User: How can a nanobody grip a largely helical surface where exposed leucines lie among polar and charged side chains? The target is a glutathione S-transferase family protein from Pseudomonadota.

Target: MLKIWGRITSSNVQKVLWCCAELGIEYERVDLGGPFGGNRDPEYLAMNPNGRVPTISDDGLILWESNTICRYLAATRQGERLYPGAPAARANVERWMDWQLSASGPPMASLLGMLVRARPAQRDQAAIEAARLQALSAWTILEEELADRPYLAGSELTLAEIALGTMVYRWHAFPIERPPLRNLKAWYERMRERPGFRTHIEIPIT

Starting nanobody: QVQLVESGGGLVQAGGSLRLSCAASGSLANVNILGWYRQAPGKQRELVAAIINGKLTDYADSVKGRFTLSRDNAKNTVYLQMNSLKPEDTAVYYCNVIDGNEYWGQGTQVTVSS

Folding the sequences together gives this model.
């Protein structure tokens, strides 16, 4: 039985839960981190020295890093469509997963901190605008990449979408001005048609 | 490291126009974000206009139709043409570049008298 530690409101936990839904994987999930605490307990740190979520256990294998977990689950659960085996096709998916960590993630995390977690009176409007523009710079790259295909790696949903789903949901849910990016919007609406996305990604932001 | 120098500020009557310039010490051709912020007395700094990835231009609602952002890549300069100026446009205007790191100019004062 796959076991998953992490609160459902964590963007990185959401990647794993959506990945499981796409693969039809059954699991046991334990609330941990954020308001639940426990992520600094010695027993948890023995599994995940970063003290962060998610962590999984799969037949005695303990694994952390949400993108690595998604690749592992796809590779071990007949998930070739999500994570192709051929090196060129695999690299095409993996670059977007890495890009999520390095490019889209940081400005989106800044927006979360300032728009959702900070008190309204303490919000730095210029910093919010800078983060919004940085996120928009990243999304404009996706806008161009999506001009002639429905998904980032081609004709099928892959781990590229799994890695970015929460980010694009939050982009459309945050109380911010969004210049129109038609291909990005259509891409987002395609993901919204998936039951796993609706269940695990489209939830209140905290 | 990029240095930014604003110019073109000053005193103008309501309904008038000003053209702000921001000269950069390096190339602006491929910067991610390039634009203008302003800060009025007693208020937080706010976005006025920005060019994103050299293609998308975003304007604050309060200035749409009156202000035009443009650039001259050969001169490494960005411009803000401000028309139909109002007293509420009175502020210090700052040039901003984000290209991995964030850079700010020292600002130029714009004062609009009624």
């Amino acid at each position: 039985m796959l076991k998953i530690w992490g609160r459902i409101t964590s963007s990185n936990v959401q990647k794993v839960l959506w990945c499981c839904a796409e693969l039809g994987i059954e699991y046991e999930r334990v609330d941990l981190g954020g308001p639940f605490g426990g992520n600094r307990d010695p027993e948890y740190l023995a599994m995940n020295p970063n003290g962060r979520v998610p962590t999984i256990s799969d037949d005695g294998l303990i694994l952390w890093e949400s993108n690595t977990i998604c690749r592992y689950l796809a590779a071990t659960r007949q998930g070739e469509r999500l994570y192709p085996g051929a090196p060129a096709a695999r690299a095409n998916v993996e670059r977007w997963m890495d890009w999520q960590l390095s490019a889209s993630g940081p400005p989106m995390a800044s927006l979360l901190g300032m728009l959702v977690r900070a008190r309204p009176a303490q919000r730095d409007q210029a910093a919010i605008e800078a983060a919004r523009l940085q996120a928009l710079s990243a999304w404009t790259i996706l806008e161009e990449e999506l001009a002639d295909r429905p998904y980032l790696a081609g004709s099928e949903l892959t781990l590229a979408e799994i890695a970015l789903g929460t980010m694009v949901y939050r982009w459309h849910a945050f109380p911010i001005e969004r210049p129109p990016l038609r291909n990005l919007k259509a891409w987002y609406e395609r993901m919204r048609e998936r039951p796993g996305f609706r269940t695990h990604i489209e939830i209140p932001i905290t | 490291q990029v240095q930014l120098v604003e110019s073109g500020g000053g005193l103008v009557q309501a309904g008038g126009s000003l053209r702000l310039s921001c000269a950069a010490s390096g190339s602006l051709a491929n910067v991610n974000i390039l634009g203008w912020y302003r800060q009025a007395p007693g208020k937080q700094r706010e976005l006025v206009a920005a060019i994103i990835n050299g293609k998308l231009t975003d304007y604050a609602d309060s200035v749409k139709g009156r202000f035009t952002l443009s650039r001259d890549n050969a001169k490494n300069t960005v411009y803000l043409q401000m028309n139909s100026l109002k007293p509420e446009d009175t502020a210090v205007y700052y040039c901003n570049v984000i290209d991995g790191n964030e850079y700010w100019g020292q600002g130029t004062q714009v004062t609009v008298s009624s």

Reply: It has to cover the hydrophobic groups while accommodating their polar neighbours. Here the target presents L133, L136 and P179 near E129, R132, S137 and E144. Numbering is sequential along each chain, not an antibody scheme. All structures and binding changes come from computation, not measurement. Each step is compared with the reference, the best design so far.

User: The first step combines N32D and I52W. Binder N32 grazes target S137, while I52 in CDR2 rests on L133, L136 and S137. Gain, loss or no change?

Reply: A large predicted loss, with no reliable binding pose. Tryptophan may be too bulky against the helix, but the new negative charge could also contribute.

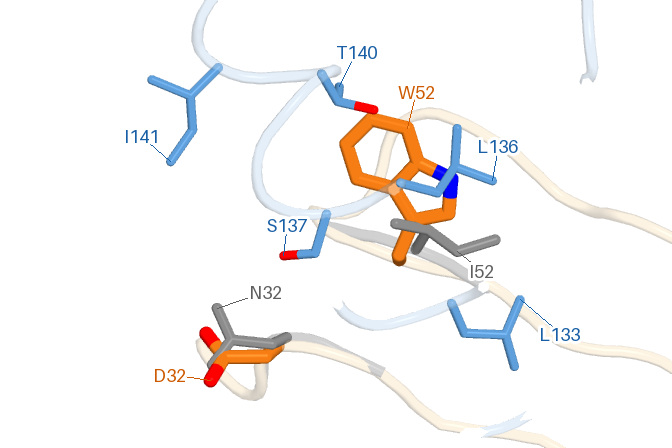
I52W and N32D overlaid on the earlier pose near target L133, L136 and S137, with old side chains gray, new ones orange and target residues blue. Each close-up shows one of several predicted models, with close polar atoms joined by dashes; the text follows the consensus of the predictions, so the two can differ.

User: Binder D58 forms a salt bridge with target R132 and lies near E129. Is the D58K variant a weaker or stronger partner?

Reply: Much weaker, the model suggests, and its placement becomes uncertain. Lysine probably replaces attraction to R132 with repulsion.

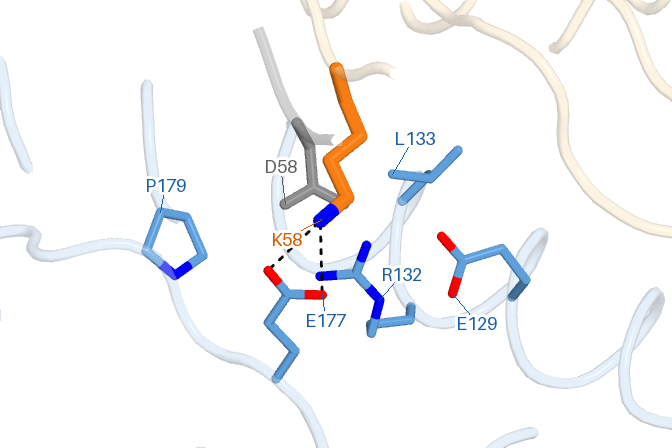
D58K beside target E129 and R132.

User: What's the binding outcome of N32I with I52W, again replacing the light touch on target S137 and the packing on L133, L136 and S137?

Reply: A steep predicted reduction, without a dependable pose. Tryptophan is the shared suspect, although it is never tested alone.

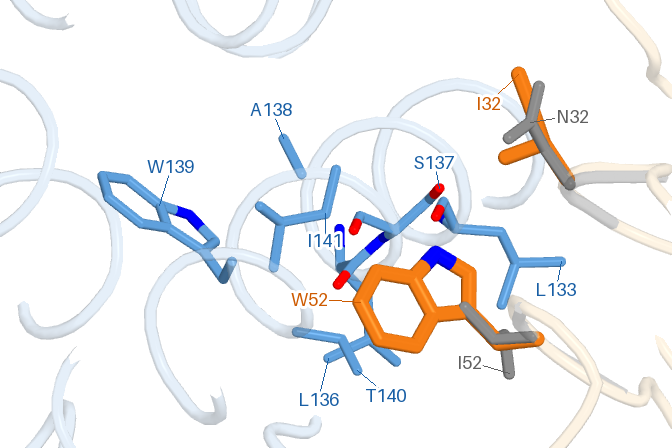
I52W and N32I overlaid on the earlier pose near target L133, L136 and S137.

User: Binder N53 packs against target S137 and hydrogen-bonds to its side chain and backbone. E102 in CDR3 skims A130. Gain or loss from N53S with E102Y?

Reply: A large computed loss. S53 keeps only the side-chain bond, while Y102 packs on target A130 and bonds to Q134. Losing the backbone bond and packing may outweigh those additions, though the edits cannot be separated.

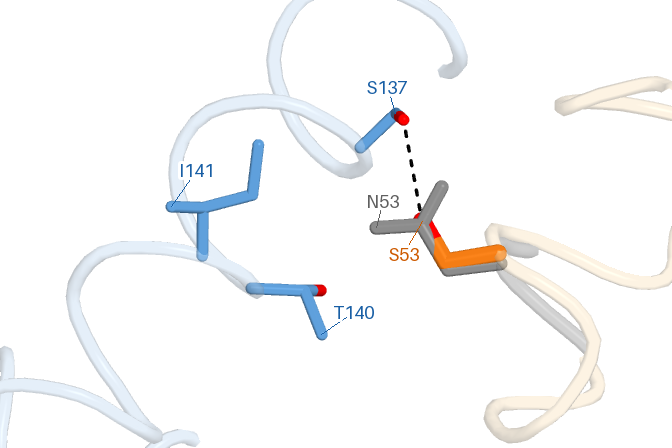
N53S near target S137, T140 and I141.

User: Binder L56 covers target L136 and P179, and I98 covers A130 and Q134. Do L56N and I98S make a weaker or stronger partner?

Reply: Far weaker in the prediction, with no convincing pose. Both edits put polar groups where hydrocarbon was packed, so either could be responsible.

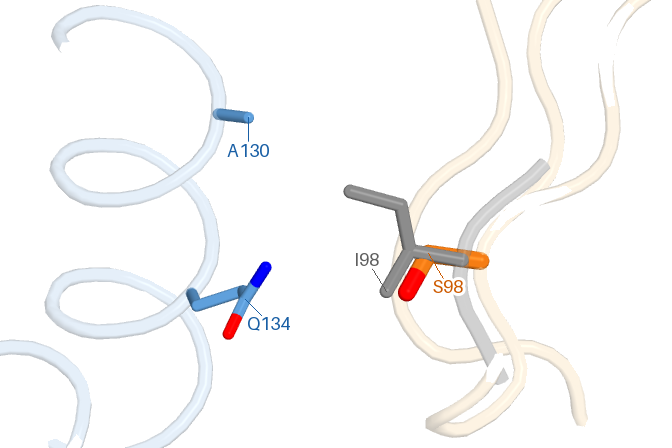
I98S overlaid on the earlier pose near target A130 and Q134.

User: What comes of N32R alone, at the CDR1 position that only brushes target S137?

Reply: A predicted improvement, making this the reference. R32 hydrogen-bonds to S137, plausibly because arginine has the reach that asparagine lacks.

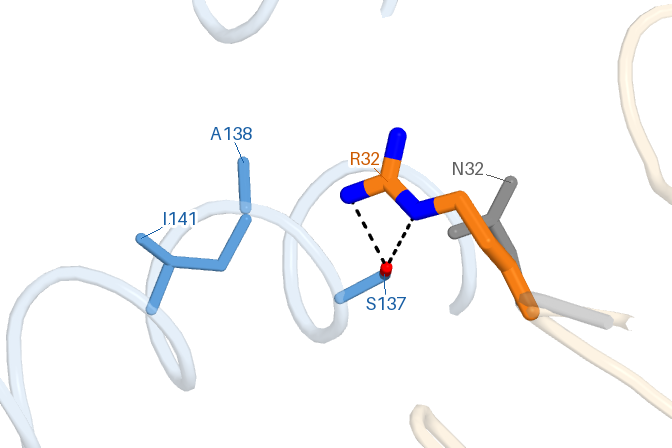
N32R near target S137, A138 and I141.

User: Next are R32K and I98V, changing that hydrogen-bond partner and the binder residue against target A130 and Q134. Gain, loss or no change?

Reply: A modelled loss. K32 hardly meets S137, V98 just grazes Q134, and binder I33 stops packing on S137. Positive charge alone seems not to preserve the bond, and valine may be too short, but their shares of the loss are unknown.

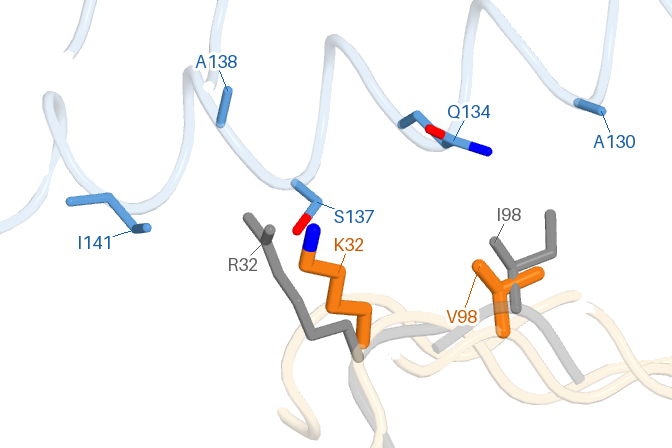
R32K and I98V near target A130, Q134 and S137.

User: Is the R32D variant, replacing only the arginine bonded to target S137, weaker or stronger?

Reply: Much weaker, by prediction. D32 makes only glancing contact with S137, binder I33 loses its packing there, and I98 leaves target A130. The short, acidic side chain seems to unsettle neighbouring contacts as well as dropping the bond.

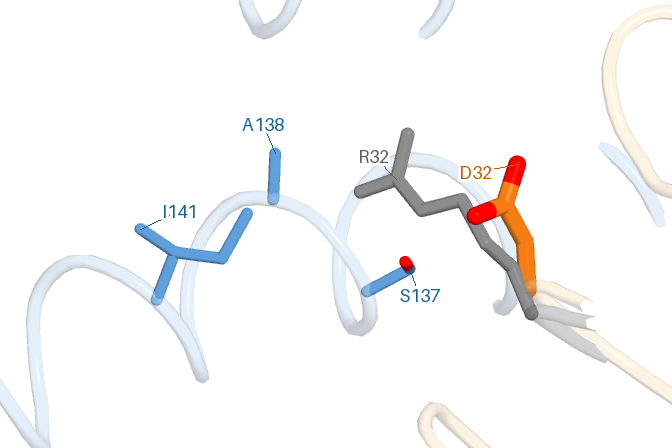
R32D near target S137, A138 and I141.

User: What's the outcome of I52V with E102Q? Binder I52 lies against target L133, L136 and S137, and E102 scarcely reaches A130.

Reply: Predicted binding improves, and both edits join R32 in the reference. V52 keeps L136 and S137 but gives up L133, while Q102 remains marginal. The contacts don't explain the gain; an easier fit or the removal of a negative charge might.

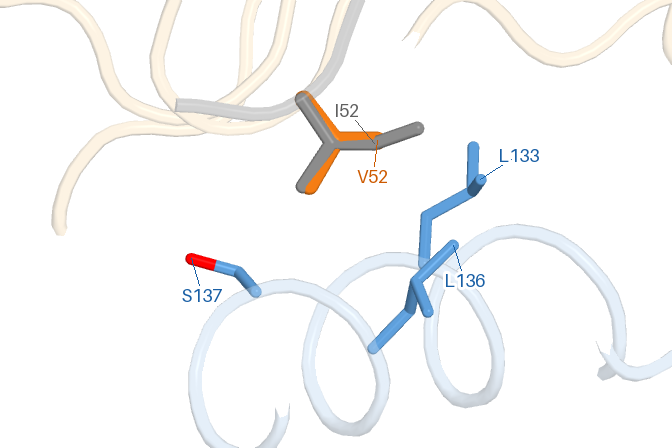
I52V beside target L133, L136 and S137.

User: Binder V52 now sits on target L136 and S137. Gain or loss from V52M?

Reply: A heavy predicted loss, leaving no trustworthy pose. Together with the tryptophan variants, this suggests a tight space that excludes long or bulky side chains.

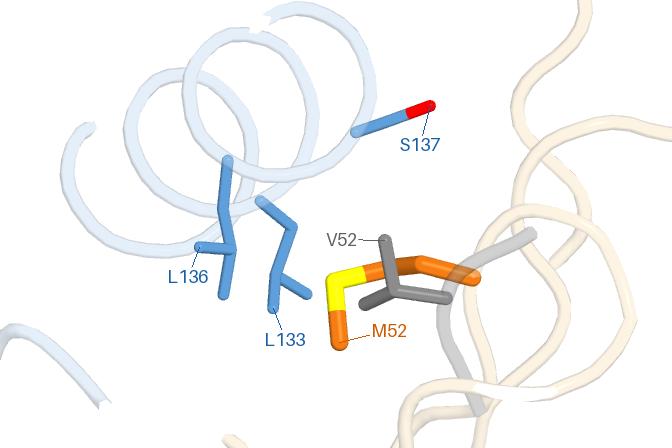
V52M beside target L133, L136 and S137.

User: Binder L56 packs on target L136 and P179. D58 pairs with R132, lies near E129 and by now also rests on L133. Is the L56I, D58L variant weaker or stronger?

Reply: Stronger, the prediction says, and it becomes the reference. I56 adds target T140 to the existing contacts, and L58 joins it on L136 and P179. Binder N53 also gains packing on T140, and K55 on E144. Fuller hydrophobic coverage and relief from E129's like charge may together repay the lost salt bridge. That makes repulsion the likelier trouble with the earlier lysine.

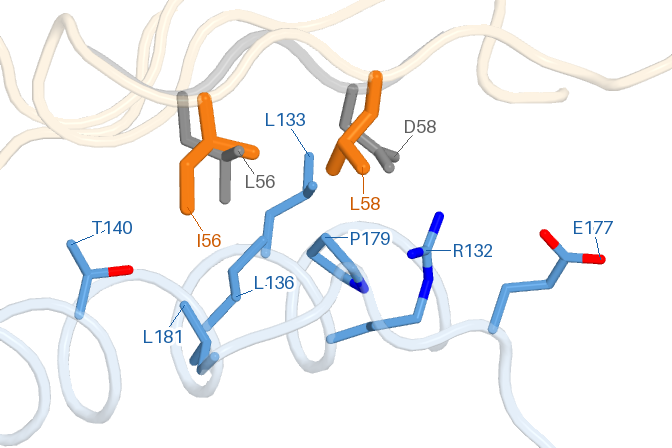
D58L and L56I near target R132, L136, T140 and P179.

User: Binder I33 spans target L133, Q134 and S137, and V52 meets L136 and S137. What's the binding outcome of I33L with V52T?

Reply: A sharp computed reduction, with no well-defined pose. Leucine moves a branch point, and threonine puts a hydroxyl near a hydrophobic surface. Either could spoil a close fit despite the similar sizes.

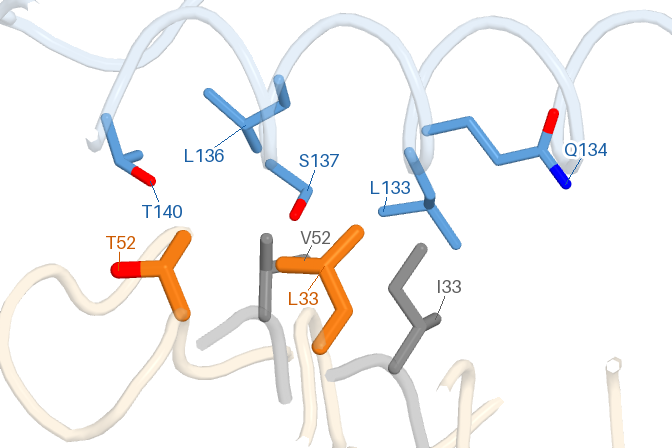
I33L and V52T near target L133, Q134, L136 and S137.

User: Gain or loss from I33V with I56T? These binder isoleucines contact target L133, Q134 and S137, and L136, T140 and P179, respectively.

Reply: A large predicted loss. V33 retains only L133, T56 holds no lasting contact, and binder N53 loses T140. Binder Y37 gains a hydrogen bond to the backbone of target A130, apparently too little to offset the thinner packing at both positions.

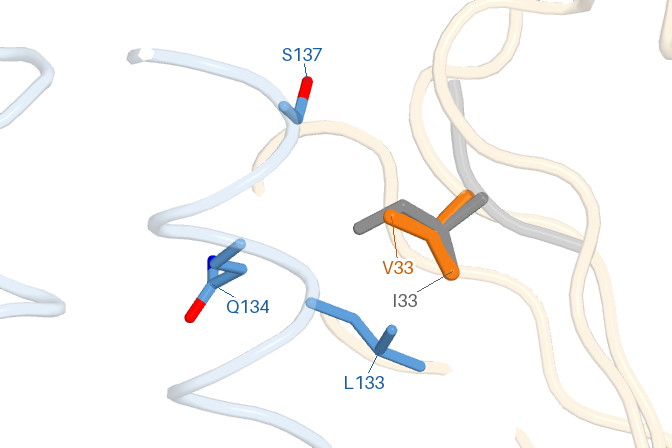
I33V beside target L133, Q134 and S137.

User: Do I33L and N53I give a weaker or stronger partner? Binder I33 has those same contacts, while N53 bonds to target S137 and packs on S137 and T140.

Reply: Much weaker, as modelled, and no pose is credible. Isoleucine cannot make asparagine's side-chain hydrogen bonds. I33L also appeared in an earlier losing pair, so it may contribute too.

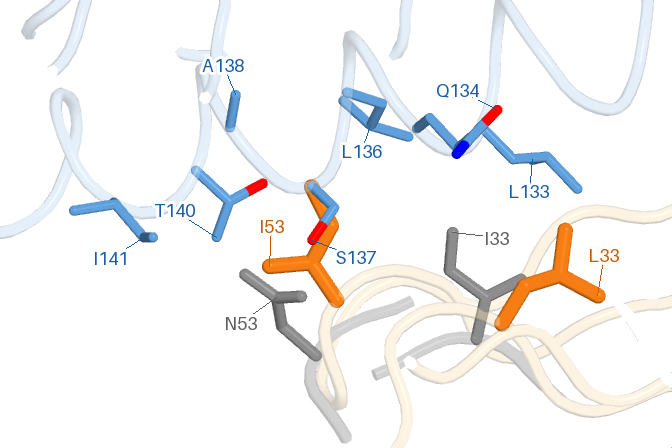
I33L and N53I overlaid on the earlier pose near target L133, Q134, S137 and T140.

User: What results from V52I with L58D, restoring two starting residues? Binder V52 currently contacts target L136 and S137, and L58 contacts L136 and P179.

Reply: A predicted reduction, so the reference stands. I52 regains L133, and D58 recovers its salt bridge with R132 along with its proximity to E129. Binder I56, however, comes off L136 and P179. The hydrophobic cluster seems worth more than the salt bridge, although two edits again blur the cause.

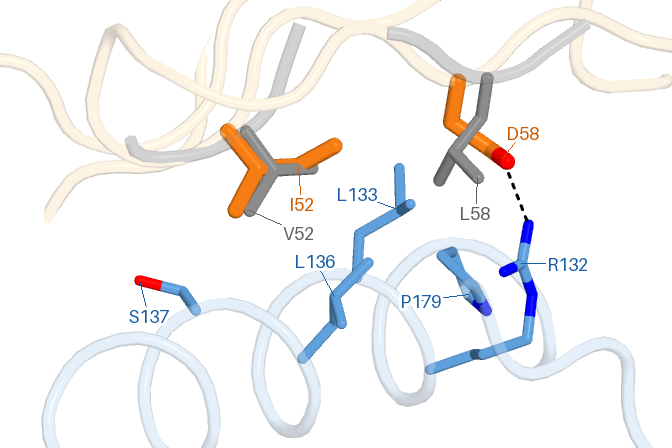
L58D and V52I near target R132, L133, L136 and P179.

User: Which design is best overall?

Reply: The one carrying N32R, I52V, L56I, D58L and E102Q. It has a confidently modelled interface and is predicted to bind far better than the start.

Final nanobody: QVQLVESGGGLVQAGGSLRLSCAASGSLANVRILGWYRQAPGKQRELVAAIVNGKITLYADSVKGRFTLSRDNAKNTVYLQMNSLKPEDTAVYYCNVIDGNQYWGQGTQVTVSS

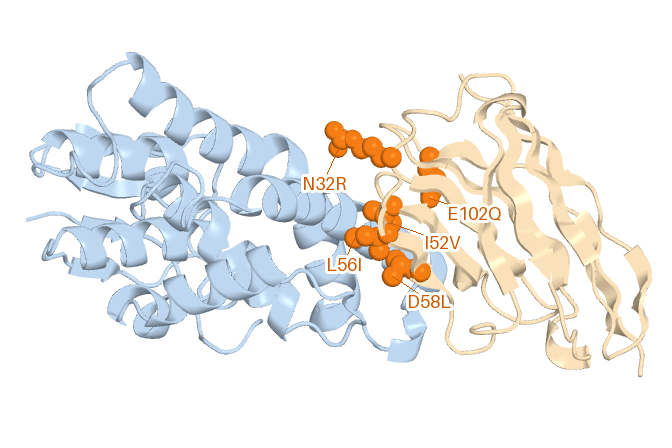
The final complex, with the target pale blue, the binder pale orange and side chains that differ from the start as orange spheres.

User: So what does this target want from a binder?

Reply: The predictions favor compact hydrophobic side chains: binder V52, I56 and L58 around target L136, with the latter two also covering P179, then I33 across L133, Q134 and S137, and I98 on A130 and Q134. At target S137 they favor hydrogen bonding from binder N53. Arginine fares best of the residues tried at binder position 32, though its bond to S137 is not evident in the final model.

Several binder contacts persist untested, including K55's salt bridge with target E144, A50 on L133, and framework residues Y37, Q44 and L47 along the stretch from R123 to L133.

On the binder, the predictions argue against long or bulky residues at 52, aspartate at 32 and lysine at 58. More tentatively, since the evidence comes from paired edits, they discourage replacing I33 or N53, shortening I98, or putting polar side chains at 52 and 56.